Designing a minibinder against competence protein ComFB

Target, competence protein ComFB: MTKEGLVMQRVHNVMEDAVADLLQQQWRNLPAACHCDGCKADVYALTLNRLKPHYVRMPVGSMYVKAHLMTVQSRATILTALTESVKIISADPHH

Starting binder: QNPRVYAFKNIAYSVFDALALFIRNNFDGEDAEELMEELEEFFSEFVRRVTAAIERLLRRRASQ

A model of the two together, with the target as the first chain:
Amino acid sequence: MTKEGLVMQRVHNVMEDAVADLLQQQWRNLPAACHCDGCKADVYALTLNRLKPHYVRMPVGSMYVKAHLMTVQSRATILTALTESVKIISADPHH
Amino acid sequence: QNPRVYAFKNIAYSVFDALALFIRNNFDGEDAEELMEELEEFFSEFVRRVTAAIERLLRRRASQ
């Protein structure tokens, strides 16, 4: 929440977009014990909490997630965290 | 911002994602990390080289 009287540019954690994109693309290929929406959300949340955030100023283009904005190393880091989160959530599902 | 380069990169990254998941699903520990390092190194160079080739060919065609 922005204090009244301050003009703040929008700040956004681009990892929310990157993780959501890779999770949506790969969810059915991840070895989850349960593929329900609740388990998917738990994997998403745990993955975000296990990754360092990348905040940027996003006056425009917050709806654009392009593969060319990510490196192979960034994709590998996110996919590794997704796989780790799937193992954790699958061992202790909360549904 | 060339749409053919974007299309190539999207396909290439989809292949990378599948191979990375294959490694993570079939190997653990140091073995998985070694295979991931090899995949990342090789794939970074692959994307770089083919992107450069596409851009070179498009520049040559545009100048004709």

Every structure and binding outcome described here comes from prediction, and none has been measured.

1. What happens when the starting binder takes Q1I, Y6R and E40L together? Its Q1 has no lasting contact with the target, Y6 on helix 1 rests against target H68, and E40 on helix 2 lies against target V72 and A76. Result: The variant is predicted to be strongly deleterious. The model cannot place it reliably on ComFB, so no single substitution can be blamed. The starting sequence remains the working design.

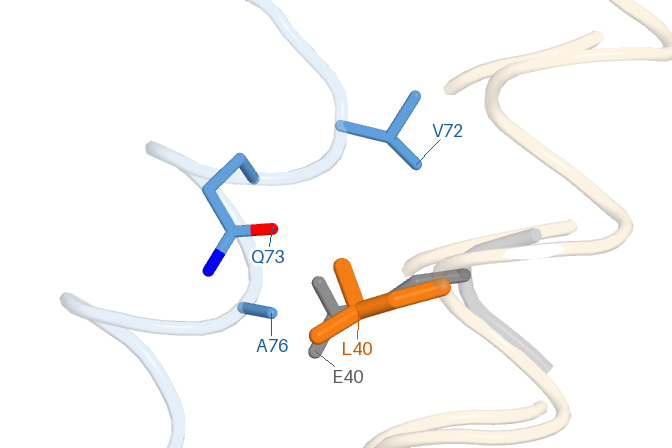
Binder substitution E40L beside target V72, Q73 and A76, with the old side chain in gray, the new one in orange and target residues in blue. Throughout, dashed lines are the polar contacts of just the one model drawn; the discussion ignores those that don't recur across predictions.

2. How does N10Y fare alone? Binder N10, on helix 1, makes no regular contact with the target. Result: By the model, this variant is much less likely to bind, and it is dropped. No dependable complex emerges. The larger ring may be hard to accommodate, but there are no contacts to confirm that.

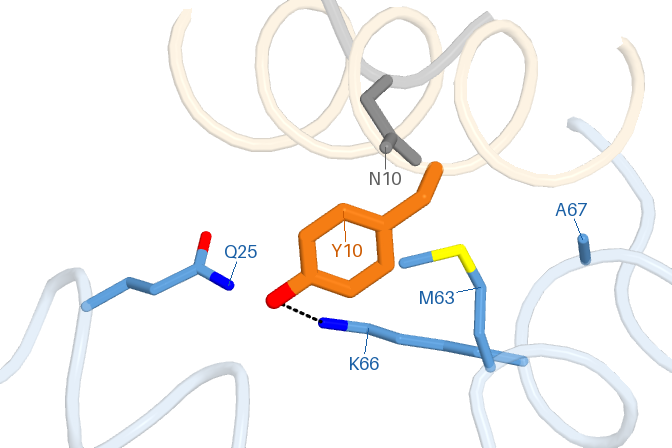
Binder substitution N10Y with target Q25, M63, K66 and A67.

3. What does R24L do on helix 1? The binder's arginine hydrogen bonds to target T80 and lies against T80 and T83. Result: The substitution is computed to be highly favorable, and the variant becomes the working design. L24 gives up the hydrogen bond and nestles against target L79 and T80. Leucine and the methyl groups of threonines make this stretch of target helix fairly nonpolar, so it probably suits a hydrophobic partner better than a flexible, charged one that is costly to pull out of water.

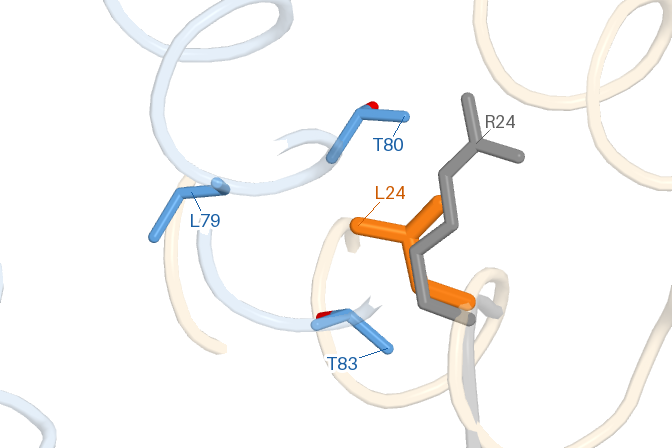
Binder substitution R24L near target L79, T80 and T83.

4. What follows from F16L, which trades an aromatic ring for a branched side chain? Binder F16, on helix 1, sits against target V72, R75 and A76. Result: The prediction is sharply unfavorable, and F16 stays. The variant has no trustworthy placement on the target. Leucine is also hydrophobic, so the size and flat face of the ring are probably what matter here.

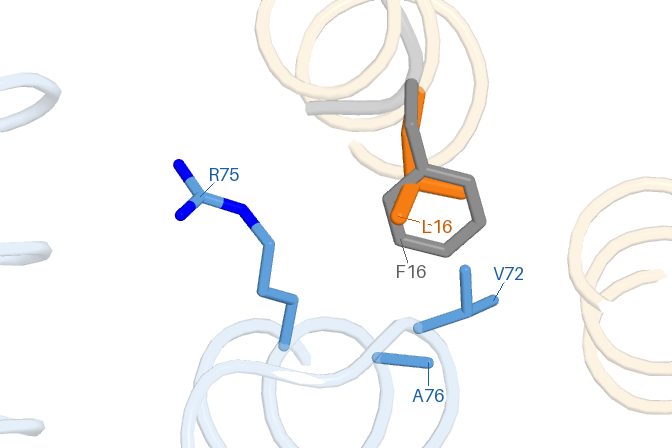
Binder substitution F16L with target V72, R75 and A76.

5. How do D17E, L24A and E40D act together? Binder D17, on helix 1, forms a salt bridge with target R75 and touches L79. Binder L24 meets target L79 and T80, while E40 meets target Q73 and A76. Result: Binding becomes far less likely, by the model, and the working design stands. The new contacts cannot be assigned with confidence. Every charge is preserved, which suggests that side chain length matters at one or more of these sites.

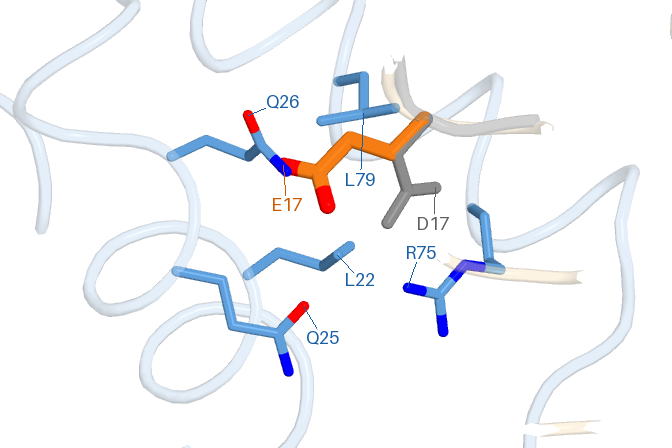
Binder substitution D17E, overlaid on the earlier design's pose, with target L22, Q25, Q26, R75 and L79.

6. What about Y13F, D17Y and L24H, all on helix 1? Binder Y13 leans on target V72 and R75, D17 pairs with target R75 and touches L79, and L24 covers target L79 and T80. Result: This set is computed to be very unfavorable and is discarded. The model finds no convincing bound arrangement. Losing the salt bridge or making position 24 more polar could be responsible, though neither can be separated from removal of the tyrosine hydroxyl.

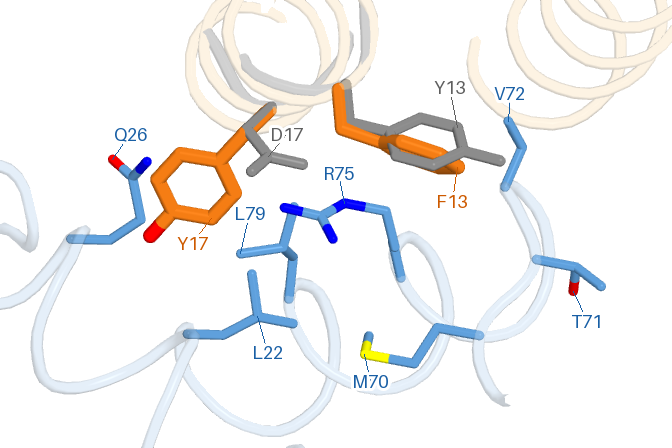
Binder substitutions Y13F and D17Y, overlaid on the earlier design's pose, with target residues including V72, R75 and L79.

7. What comes of combining N25L, E40Q and A62S? Binder N25, on helix 1, touches target loop residue P31, E40 touches target Q73 and A76, and A62, late in helix 2, has no stable partner. Result: The combination is predicted to be beneficial, and all three substitutions enter the working design. L25 stays against P31, Q40 reaches target V72 as well as Q73 and A76, and S62 remains free. Binder L21 shifts from target Q26 to N29. Leucine plausibly suits the nonpolar proline ring, and a neutral amide may be easier to bury than a carboxylate, but their shares are unknown.

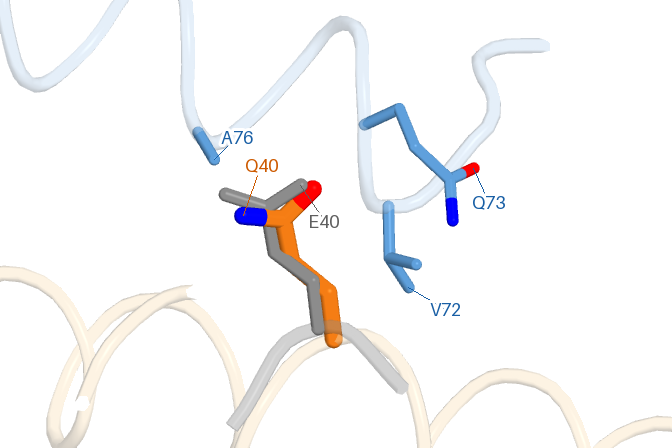
Binder substitution E40Q beside target V72, Q73 and A76.

8. Where do Q1D, L25V and M36S lead? Binder Q1 is unengaged, L25 rests on target P31, and M36 on helix 2 contacts target A76. Result: The variant is less likely to bind, by the model, and is not kept. D1 stays unengaged, V25 still meets P31, and S36 only grazes A76, while binder L21 regains target Q26. Shortening two hydrophobic side chains probably loosens the fit, though either might dominate.

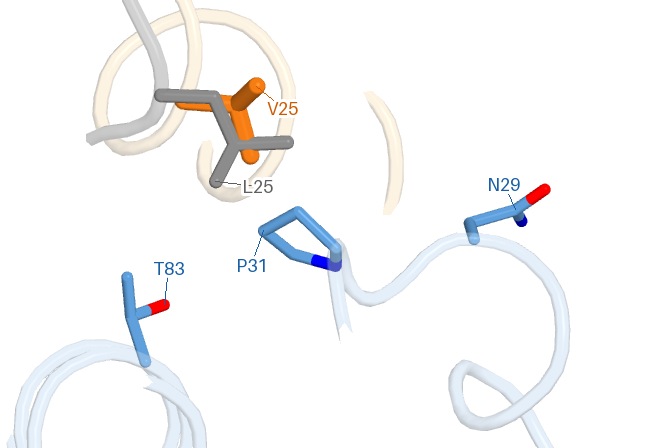
Binder substitution L25V with target N29, P31 and T83.

9. Do A32R, E45D and S63G make a difference? All three sites lie on binder helix 2 without persistent target contacts. Result: Together they are predicted to be neutral, so the working design is unchanged. R32 comes near the similarly charged target K87, D45 and G63 stay out of contact, and binder Y13 gains a hydrogen bond to the backbone of target M70. The repulsion and the new bond may be minor, or may offset each other.

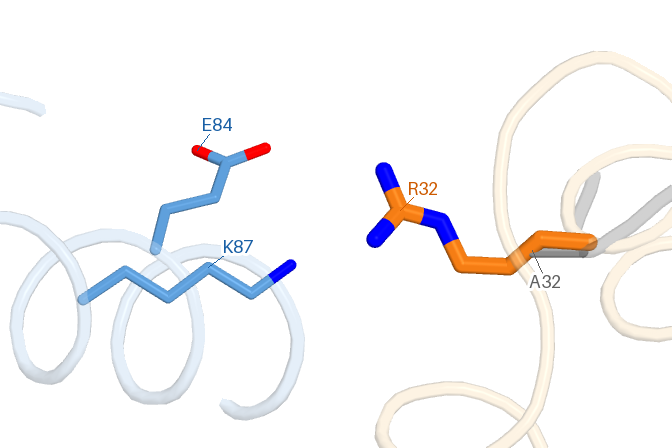
Binder substitution A32R near target E84 and K87.

10. What is the effect of adding one carbon through V15I? Binder V15 is on helix 1 but does not engage the target. Result: Computed binding is about the same, and valine is retained. I15 finds no partner either, which probably explains the indifference. Binder Y13 bonds to the target M70 backbone and L21 touches target Q26, without evident benefit.

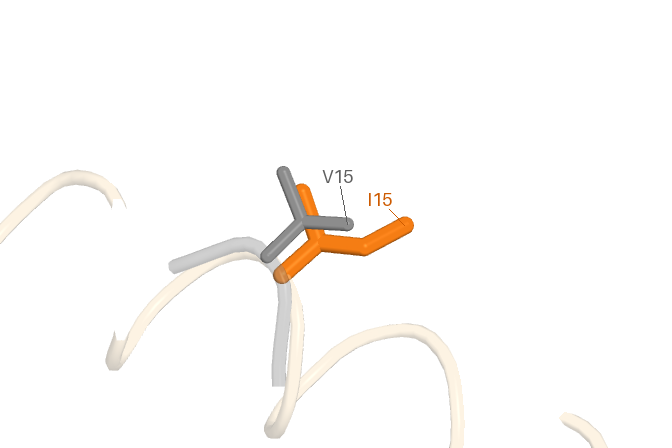
Binder substitution V15I, with no target residue near enough to draw.

11. How does the binder respond to D31E, E38D and A52E on helix 2? None of the original residues holds a target contact. Result: The variant is about as likely to bind as before, by the model, and is set aside. The new side chains also stay off the target, although binder L21 picks up target Q26. The added negative charge is presumably too remote to matter.

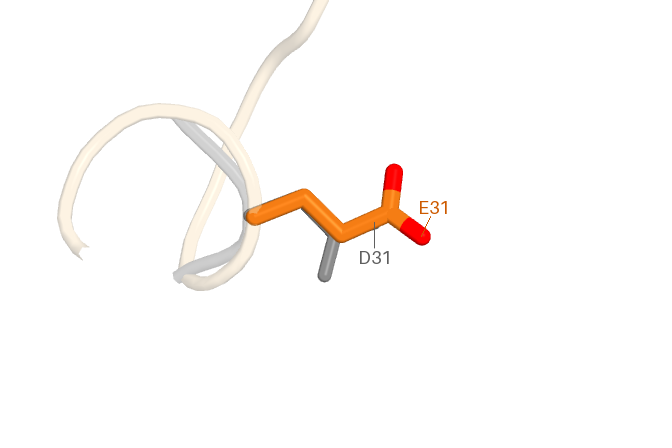
Binder substitution D31E, with no target residue within drawing range.

12. What if Y13K replaces a ring with a charged chain? In the working design, Y13 lies against target H68, V72 and R75. Result: This substitution is predicted to be severely deleterious, and tyrosine stays. K13 touches target M70 and R75, placing its positive charge close to that of R75. Repulsion, together with the lost contacts to H68 and V72, is the likely cause.

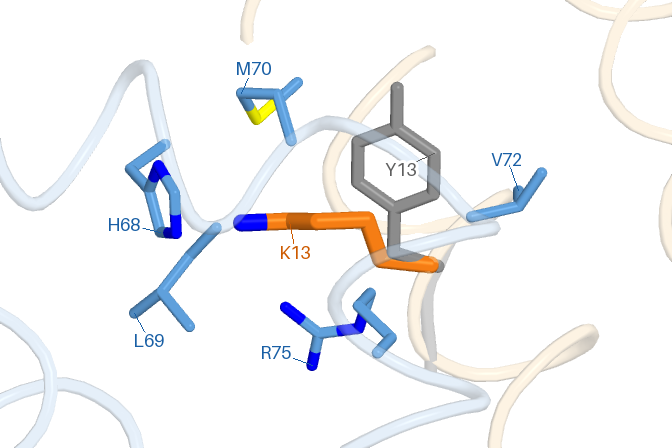
Binder substitution Y13K with target H68, L69, M70, V72 and R75.

13. What happens when N10Y, D17E and L25F enlarge three helix 1 side chains? Binder N10 now brushes target H68, D17 bridges to target R75 and touches L79, and L25 meets target P31. Result: The change is computed to be strongly unfavorable and is rejected. Y10 has no lasting contact, E17 keeps the salt bridge and L79 while adding target L22, and F25 spreads over target L30, P31, T83, V86 and K87. Among other shifts, binder L24 loses target T80, and L21 trades target N29 for Q26 and L79. These broader contacts do not readily explain the loss. N10Y is a suspect, having been deleterious alone in the earlier prediction.

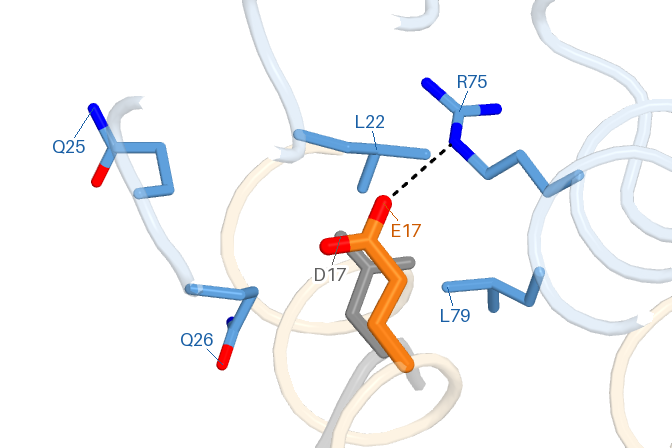
Binder substitution D17E among target L22, Q25, Q26, R75 and L79.

14. What do L24R, L25N and Q40E, which restore three starting residues, produce? Binder L24 currently contacts target L79, T80 and T83, L25 contacts P31, and Q40 contacts V72, Q73 and A76. Result: The model makes this variant much less likely to bind, and the working design holds. R24 recovers its hydrogen bond to T80 but leaves L79, N25 still touches P31, and E40 keeps only A76. This fits variants 3 and 7, suggesting that nonpolar contact is worth more here than the hydrogen bond.

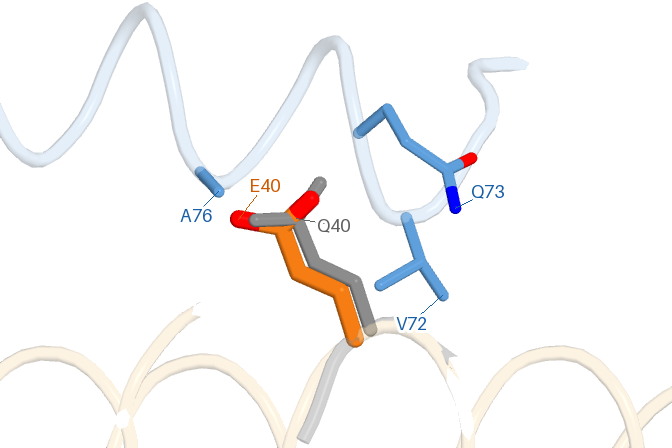
Binder substitution Q40E beside target V72, Q73 and A76.

15. How do Y6Q on helix 1 and A32R and V47I on helix 2 perform? In the working design, none of these positions touches the target consistently. Result: The trio is computed to be favorable and is carried into the working design. Q6 has no partner, R32 sits near the positive charge of target K87, and I47 just skims target V72, while binder S44 loses its hydrogen bond to target Q73. The contacts do not account for the gain, and no one substitution can take the credit.

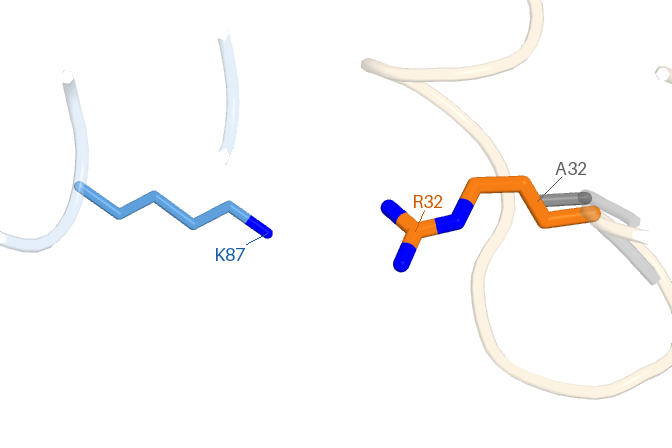
Binder substitution A32R near target K87.

16. Does R4I, which removes a charge early in helix 1, alter the picture? Binder R4 has no sustained target contact. Result: It is predicted to be neutral, and arginine is kept. I4 is equally uninvolved, so this site probably contributes little to the interface.

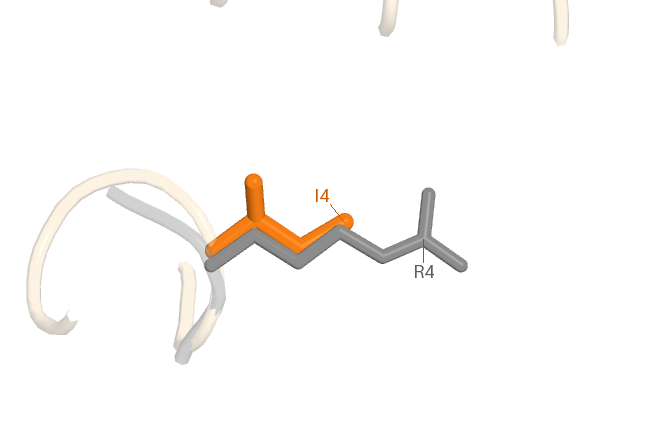
Binder substitution R4I, with no target residue close enough to show.

17. What do N2H, A52E and S63G bring? Binder N2 lies in the opening loop and A52 and S63 on helix 2, all without regular target contacts. Result: The computed outcome is essentially unchanged, and the variant is not adopted. None of the replacements engages ComFB, which likely explains why they are tolerated.

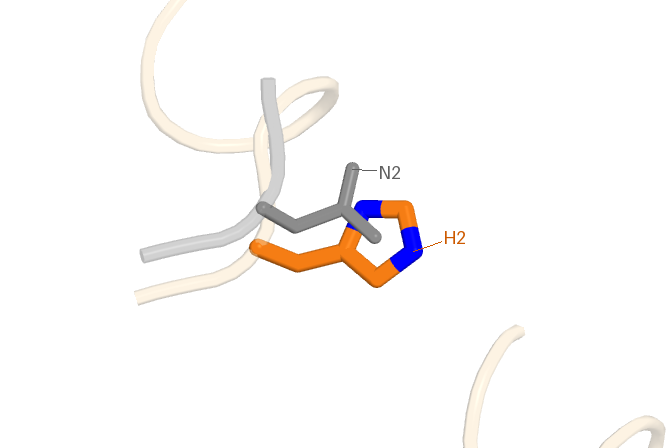
Binder substitution N2H, with no target residue near enough to appear.

The best design overall is variant 15, which carries Y6Q, R24L, N25L, A32R, E40Q, V47I and A62S. Its interface is confidently predicted, and by the model it is far more likely to bind than the start.

Final binder: QNPRVQAFKNIAYSVFDALALFILLNFDGEDREELMEELQEFFSEFIRRVTAAIERLLRRRSSQ

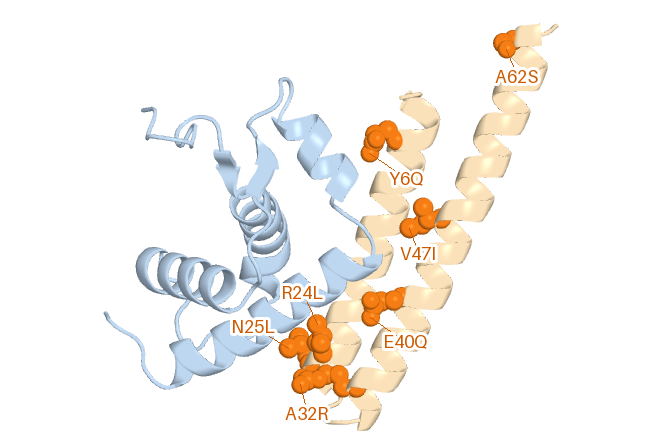
The whole final complex, with the target in pale blue, the binder in pale orange and side chains that differ from the start as orange spheres.

What, then, does ComFB want from a binder? The predictions favor a largely hydrophobic face laid along the target helix from V72 to T83. On binder helix 1, that means aromatic rings at 13 and 16 against target V72 and R75, and leucine at 24 over target L79, T80 and T83, the only gain traced to a single substitution. Aspartate at 17 supplies a salt bridge to target R75, though it is never varied alone. With less certainty, because they change in groups, the predictions favor leucine at 25 against target P31, methionine at 36 against target A76, and neutral glutamine at 40 beside target Q73 and A76.

The predictions argue against lysine at binder position 13, arginine at 24, leucine in place of the ring at 16, and tyrosine at 10. Combinations that shorten interface side chains also fare poorly, while most substitutions away from the interface leave predicted binding where it was.